# A nanobody against a Streptomyces DUF4913 protein, mutation by mutation

The surface that concerns us was mostly helical: neighbouring helices offering aromatic and aliphatic side chains, a few polar groups and a short adjoining loop. It belonged to a DUF4913 domain-containing protein from an unclassified Streptomyces, and a 122-residue nanobody covered it.

Target sequence: MEGSAYAHSLRQLTLWTHHVLLPVYGREVTSAAPWCARWWEHPEAVALLHGLWLAWGDLTGPGSTMTGPANWHRDYLYNVLDHLRAPQGPFAGCKPNTHRPKESPTVAAVDPFGPVPPPA

Starting nanobody: QVQLVESGGGLVQPGGSLRLSCAASGFTISNASTGWYRQAPGKQRELVARFITSLFKRYADSVKGRFTISGDNAKNTVYLQMNSLKPEDTAVYYCNAKPNSSGSPIYFDNYWGQGTQVTVSS

The two are predicted to dock like this:
């Protein structure tokens, strides 16, 4: 996702997260169940929330079945929130006013089948 | 103008493979959940495979392990790889997409392609 399509998607996701998700499903923030106020600075959180938002549209929007909202809660919402709010999850170490960036593992430049192709 | 154009259908023998393509225009597939449905004569349209992102995929029980849904954001195209095809897979296959295309974060559209025929027979 690049350029204006990325900016649009992130803007809409942010509006949905702040005005739909968190007001309804947000819970008290603790060290055992953390939440980062700057969640968009956690790439894993962005990926999980983006998928949750699209699933919400799929399961609660036009063309969904009457069981769609229940399936969204059971299959997507609780799984995503459990991952995000896990003590060792993407928000681990964040405080209410302090974002703590996470270090990623080193990625090898070599693969077992040959040199890595140049970026497209 | 949103369009979904399926291709890749045809006649194939049991045990064979086909790859269906759904080329999207008028929205980006990364901003939509997308999927494949099929309808055999005299039957209701049923889900085959659906994906929101590479993280969230769903398959009908009858196709698990044989079919794979994927997407190519650069080509704005969704694929259905169908392996180990059986006569009961014979149907018209439809692409579906639900893009967020309005200025509202809660509104998602619902679009269908025209379908592509898959026939599995000896």
């Amino acid at each position: 996702m690049e350029g204006s399509a990325y900016a649009h998607s992130l803007r809409q996701l942010t509006l949905w997260t702040h005005h739909v998700l968190l007001p309804v499903y947000g819970r008290e923030v603790t060290s055992a169940a953390p939440w980062c106020a700057r969640w968009w600075e956690h790439p894993e959180a962005v990926a999980l929330l983006h998928g949750l938002w699209l699933a919400w549209g799929d399961l609660t929007g036009p063309g969904s079945t009457m069981t769609g909202p229940a399936n969204w809660h059971r299959d997507y919402l609780y799984n995503v929130l459990d991952h995000l709010r896990a003590p060792q999850g993407p928000f681990a170490g964040c405080k209410p006013n302090t974002h703590r960036p996470k270090e990623s593992p080193t990625v090898a430049a070599v693969d077992p089948f040959g040199p890595v192709p140049p970026p497209a | 103008q949103v369009q979904l154009v399926e291709s890749g259908g045809g006649l194939v023998q049991p045990g064979g493979s086909l790859r269906l393509s759904c080329a999207a225009s008028g929205f980006t597939i990364s901003n939509a959940s997308t999927g494949w449905y099929r309808q055999a004569p005299g039957k209701q349209r049923e889900l085959v495979a659906r994906f929101i992102t590479s993280l969230f995929k769903r398959y009908a029980d009858s196709v698990k392990g044989r079919f794979t849904i994927s997407g190519d954001n650069a080509k704005n195209t969704v694929y259905l790889q169908m392996n180990s095809l059986k006569p009961e897979d014979t149907a018209v296959y439809y692409c579906n997409a639900k893009p967020n295309s309005s200025g509202s974060p809660i509104y998602f559209d619902n679009y269908w392609g025209q379908g592509t025929q898959v026939t599995v027979s000896s």

Every structure and outcome here was computed, and none was measured. Residues are numbered sequentially along each chain, without an antibody numbering scheme. Mutations always refer to the binder, and each variant was built on the current lead and compared with it.

## R58K

With R58K in CDR2, the binder was predicted to hold the target far more loosely. The arginine had only grazed target L59 and Y76, and the lysine variant could not be placed with confidence. Lysine kept the charge with less reach, but such faint contacts hardly explained the loss. We stayed with the starting design.

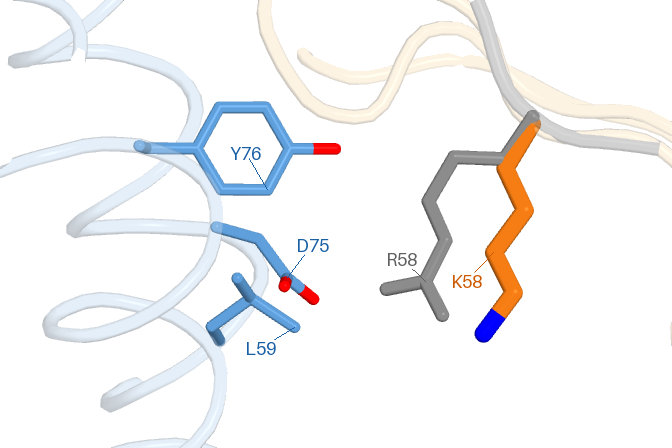
R58K overlaid on the earlier pose near target L59, D75 and Y76, with the old side chain gray, the new one orange and target residues blue. Each close-up shows one of several predicted models, with close polar atoms joined by dashes; only those that persist from model to model count as bonds in the text.

## N31H and F108W

In the N31H and F108W variant, predicted recognition of the target was much poorer. Binder N31, in CDR1, had hydrogen-bonded to target S9, while F108, in CDR3, had rested against target W53, L54, W56 and G57. No reliable pose emerged. Either larger side chain might have crowded its site, and neither was kept.

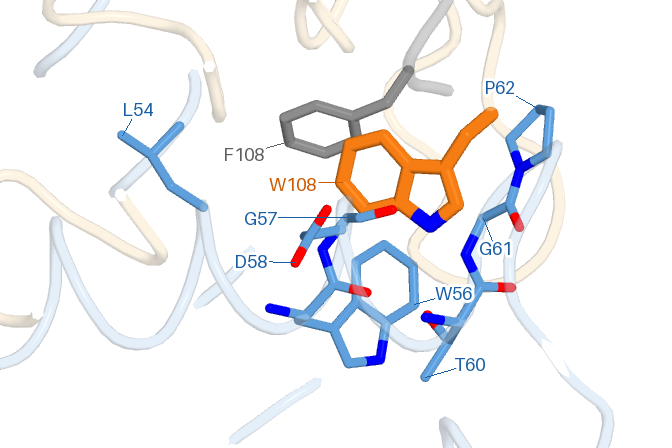
F108W overlaid on the earlier pose near target L54, W56, G57 and P62.

## S33R

The modelled interface for S33R, in CDR1, was far worse than the current lead's. The serine had sat against target D58 and hydrogen-bonded to it. Arginine can pair with aspartate, yet no convincing complex appeared, perhaps because the space suited only a short side chain. The serine stayed.

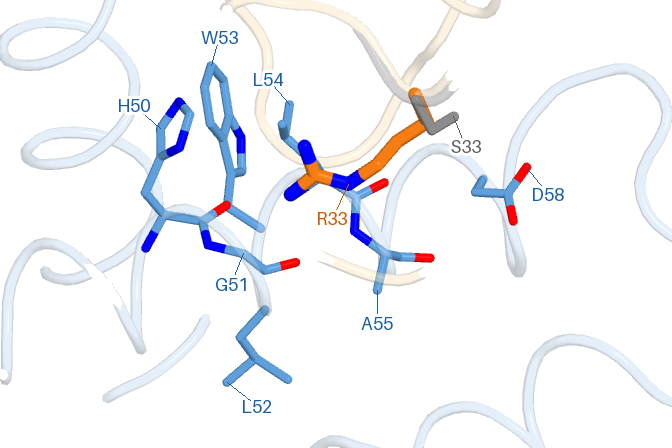
S33R overlaid on the earlier pose near target L54, A55 and D58.

## T28I and S33M

Predicted binding with T28I and S33M, both in CDR1, worsened sharply. Binder T28 had no steady partner, whereas methionine removed the hydroxyl that S33 offered target D58. The pose became uncertain and we dropped both. A second long residue faring badly at 33 fitted the idea of a tight site, though T28I may have contributed.

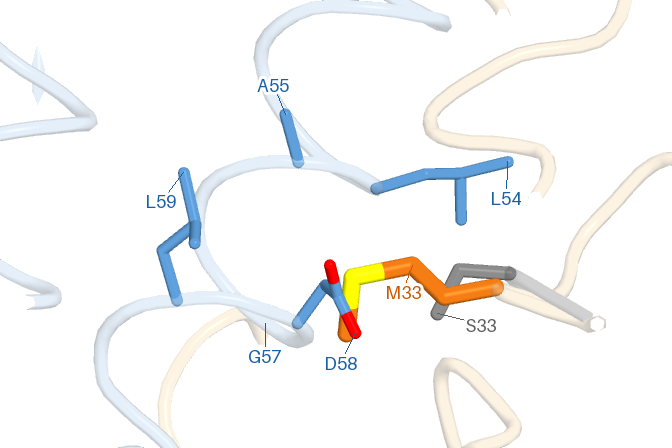
S33M overlaid on the earlier pose near target L54, A55 and D58.

## I106Q

Binding-wise, the I106Q variant was computed to be severely impaired. This CDR3 isoleucine had leaned on target W56, and glutamine left no dependable pose. A polar amide was probably a poor substitute for branched hydrocarbon against an indole ring, so isoleucine remained.

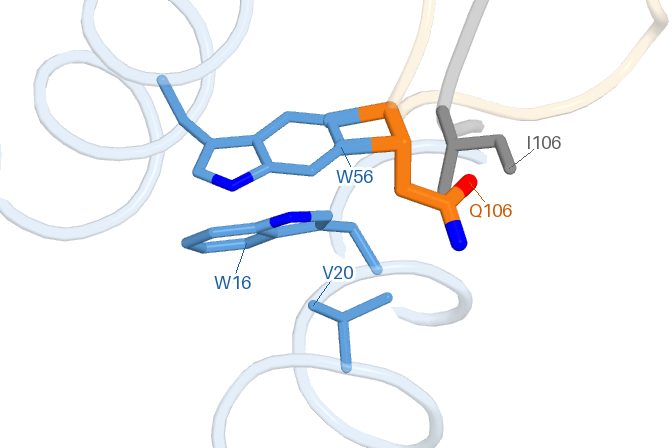
I106Q beside target W16, V20 and W56.

## F56Y

The bottom line on F56Y, in CDR2, was improved predicted binding. The ring lay against target G51 and Y76 both before and after. Tyrosine preserved the flat face that can settle over a glycine, but no new contact explained what its hydroxyl added. This variant became the current lead.

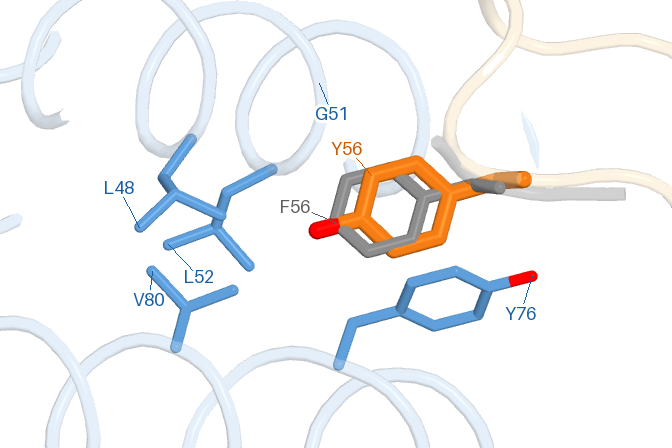
F56Y among target L48, G51, L52, Y76 and V80.

## Y56W and F108V

Once Y56W and F108V were introduced, the binder was expected to bind far more weakly. One mutation enlarged the ring against target G51 and Y76; the other removed the ring against target W53, L54, W56 and G57. With no trustworthy pose, we could not separate crowding from lost packing. Both were discarded.

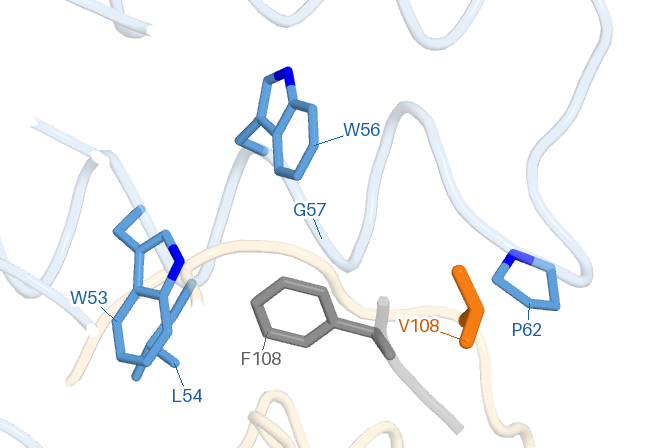
F108V overlaid on the earlier pose near target W53, L54, W56 and G57.

## A32Y

In the A32Y variant, modelled recognition was much poorer. This CDR1 alanine had just brushed target L54, and tyrosine gave no settled complex. Light contact need not mean spare room: the ring may have crowded the target or the binder's own loop. We kept alanine.

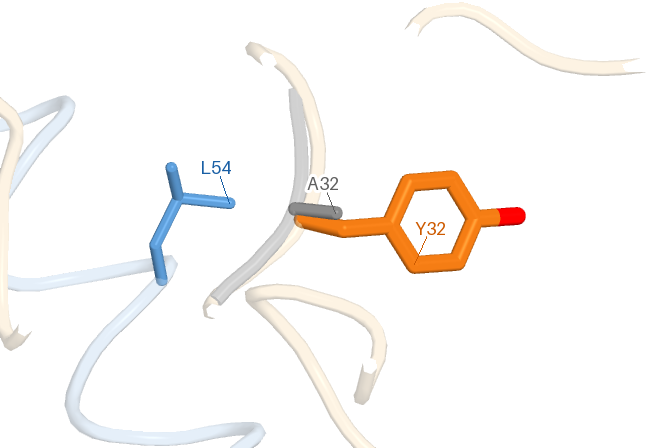
A32Y overlaid on the earlier pose near target L54.

## N31I

The interface predicted for N31I fell far below the current lead's. Isoleucine could not reproduce the asparagine's hydrogen bond to target S9, and the binder's placement became unreliable. This mutation came alone, so it pointed to the amide as valuable, and asparagine stayed.

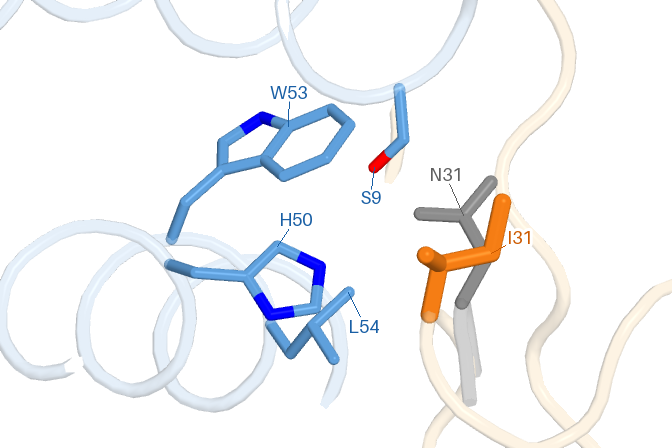
N31I overlaid on the earlier pose near target S9, H50, W53 and L54.

## N31S and N100I

Computed binding with N31S and N100I worsened greatly. Binder N31 had bonded to target S9, and N100, in CDR3, had lain against target W53. Serine may have been too short, or the branched isoleucine awkward, but no credible pose told us which. Both asparagines remained.

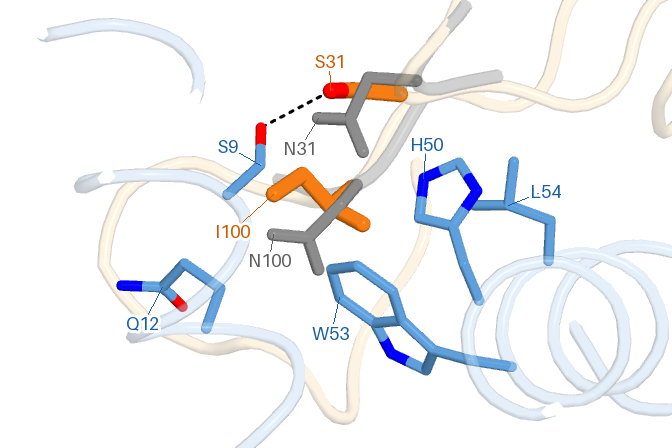
N31S and N100I near target S9, Q12, H50 and W53.

## R50K and P105V

For binding, the R50K and P105V variant was predicted to be badly impaired. Binder R50, in CDR2, had formed a salt bridge with target D58. P105, in CDR3, had nestled against target Q12, L15 and W16, its backbone hydrogen-bonding to target W53. The variant found no secure pose, possibly through lysine's shorter reach or the loss of proline's rigidity. Neither was retained.

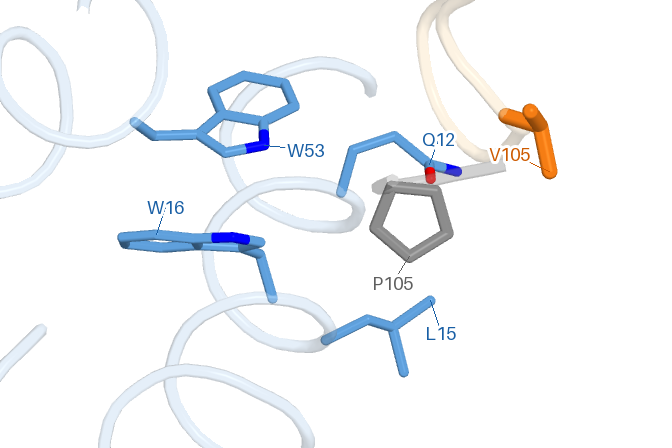
P105V overlaid on the earlier pose near target Q12, L15, W16 and W53.

## N110E

The verdict on N110E, in CDR3, was much poorer predicted binding. In the current lead, the asparagine only skimmed target P62 and G63. Glutamate yielded no confident placement, perhaps because neither residue offered its charge a partner. We set it aside.

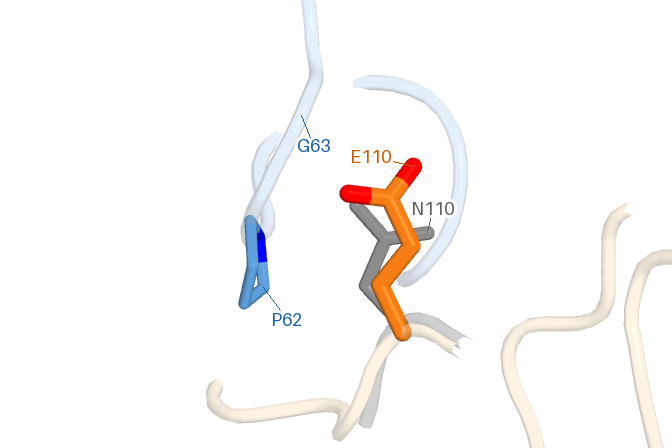
N110E overlaid on the earlier pose near target P62 and G63.

## S30F

With S30F in CDR1, the binder was predicted to bind more tightly. The serine had made only glancing contact with target H50 and L54. Phenylalanine packed against target Y6, S9 and H50, while its backbone hydrogen-bonded to that histidine; binder I52 also gained contact with target G51. The ring plausibly covered an underused, partly aromatic patch. This became the current lead.

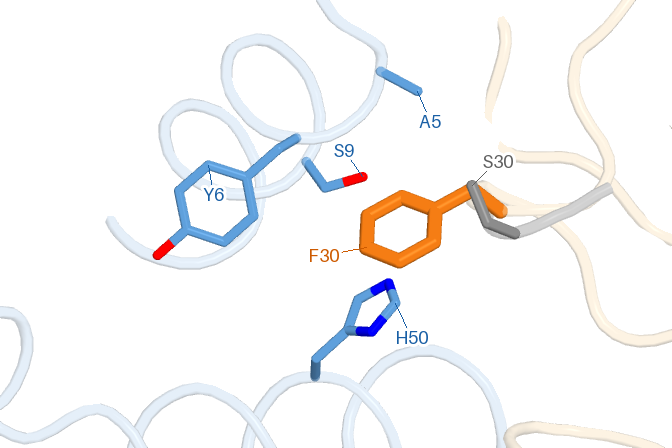
S30F beside target A5, Y6, S9 and H50.

## S102P

In the S102P variant, computed recognition was far poorer. This CDR3 serine had no consistent partner on the target, so contacts did not explain why the pose became uncertain. Proline restricts the backbone and may have distorted the loop carrying binder P105, I106 and F108. Serine stayed.

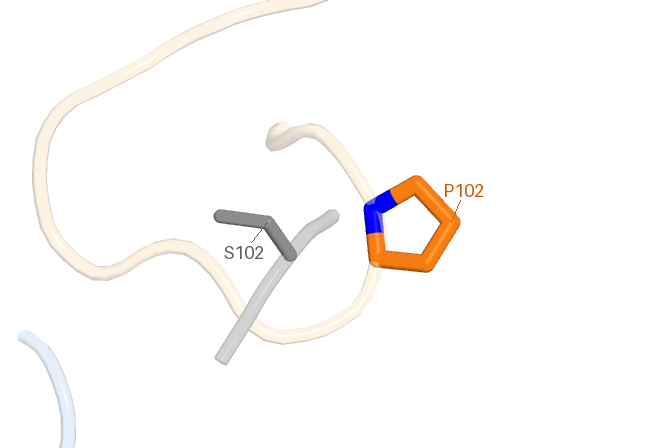
S102P, with no target residue close enough to be drawn.

## F30S and N31D

The modelled interface for F30S with N31D was much worse than the current lead's. Back as serine, binder position 30 gave up its packing and backbone hydrogen bond, merely grazing target H50 and L54. Binder D31 lost the hydrogen bond to target S9, only brushing it, H50 and L54. Binder L55 also slipped off target A47. Undoing S30F probably cost something, and aspartate, lacking the amide's donor group, may have added to it. Neither was kept.

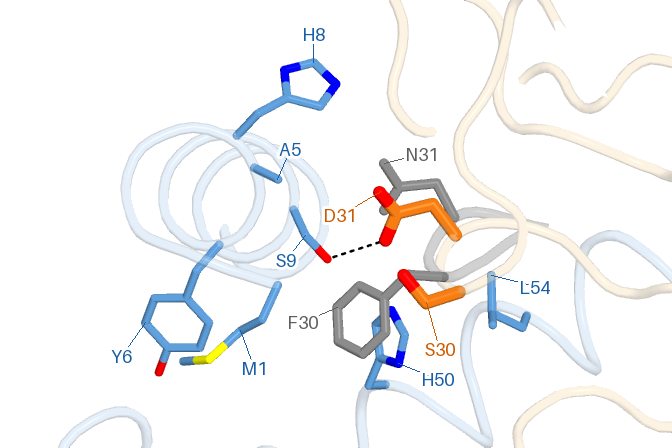
F30S and N31D near target Y6, S9, H50 and L54.

## T28S and N110V

Predicted binding with T28S and N110V improved. Binder position 28 barely reached target A5 with either residue, but V110 packed against target P62, where asparagine had only skimmed the loop. Elsewhere, binder N31 gained a hydrogen bond to the backbone of target A5, and binder R58 formed a salt bridge with target D58 as binder K98 lost its own. Nonpolar valine against proline made chemical sense, though neither mutation was tested alone. Both entered the current lead.

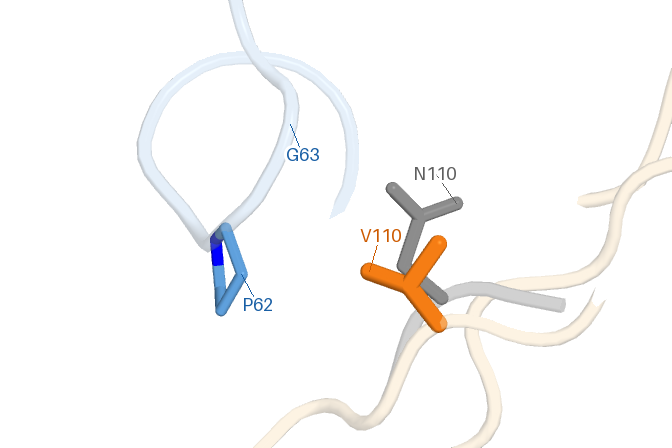
N110V beside target P62 and G63.

## S102P and G103D

As for binding, the S102P and G103D variant was modelled as heavily impaired. In the current lead, these CDR3 residues lightly touched target H8 and Q12, respectively; the variant had no reliable pose. Replacing glycine could have strained the loop, but S102P had already done badly alone, so G103D could not be judged. Both were dropped.

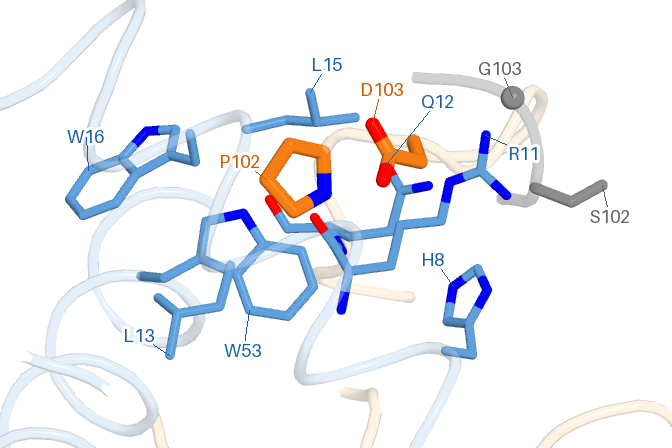
S102P and G103D overlaid on the earlier pose near target H8, R11, Q12 and W53.

## What this target wants from a binder

The best design overall carried T28S, S30F, F56Y and N110V. It was predicted to bind far better than the starting nanobody, with moderate confidence in its interface.

Final nanobody: QVQLVESGGGLVQPGGSLRLSCAASGFSIFNASTGWYRQAPGKQRELVARFITSLYKRYADSVKGRFTISGDNAKNTVYLQMNSLKPEDTAVYYCNAKPNSSGSPIYFDVYWGQGTQVTVSS

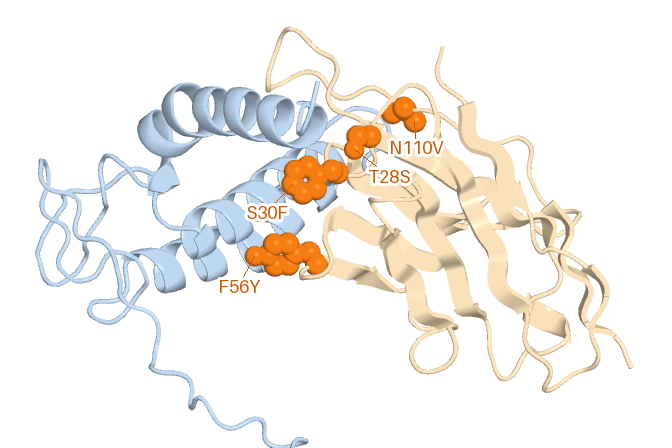
The whole final complex, with the target pale blue, the binder pale orange and the side chains that differ from the start as orange spheres.

The predictions favored aromatic rings at two binder positions: phenylalanine at 30, against target A5, Y6, S9 and H50, and tyrosine at 56, against target G51 and Y76. Nonpolar packing also came from binder I52 on target L54, A55 and Y76, and from binder P105, I106 and F108 around target W16, W53 and W56. Valine at 110 appeared to suit target P62, although it arrived with T28S.

Among polar contacts, the predictions favored keeping binder N31, bonded to target S9 and A5, and a small serine at 33 beside target D58. That aspartate also made salt bridges with binder R50 and R58 and a backbone hydrogen bond with binder K98, while binder N100 bonded to target H8.

They argued against bulk at binder positions 32 and 33, isoleucine at 31, lysine at 58, proline at 102, glutamine at 106 and glutamate at 110. The cases for keeping R50, N100, P105 and F108 were less direct, since each was only changed alongside another mutation.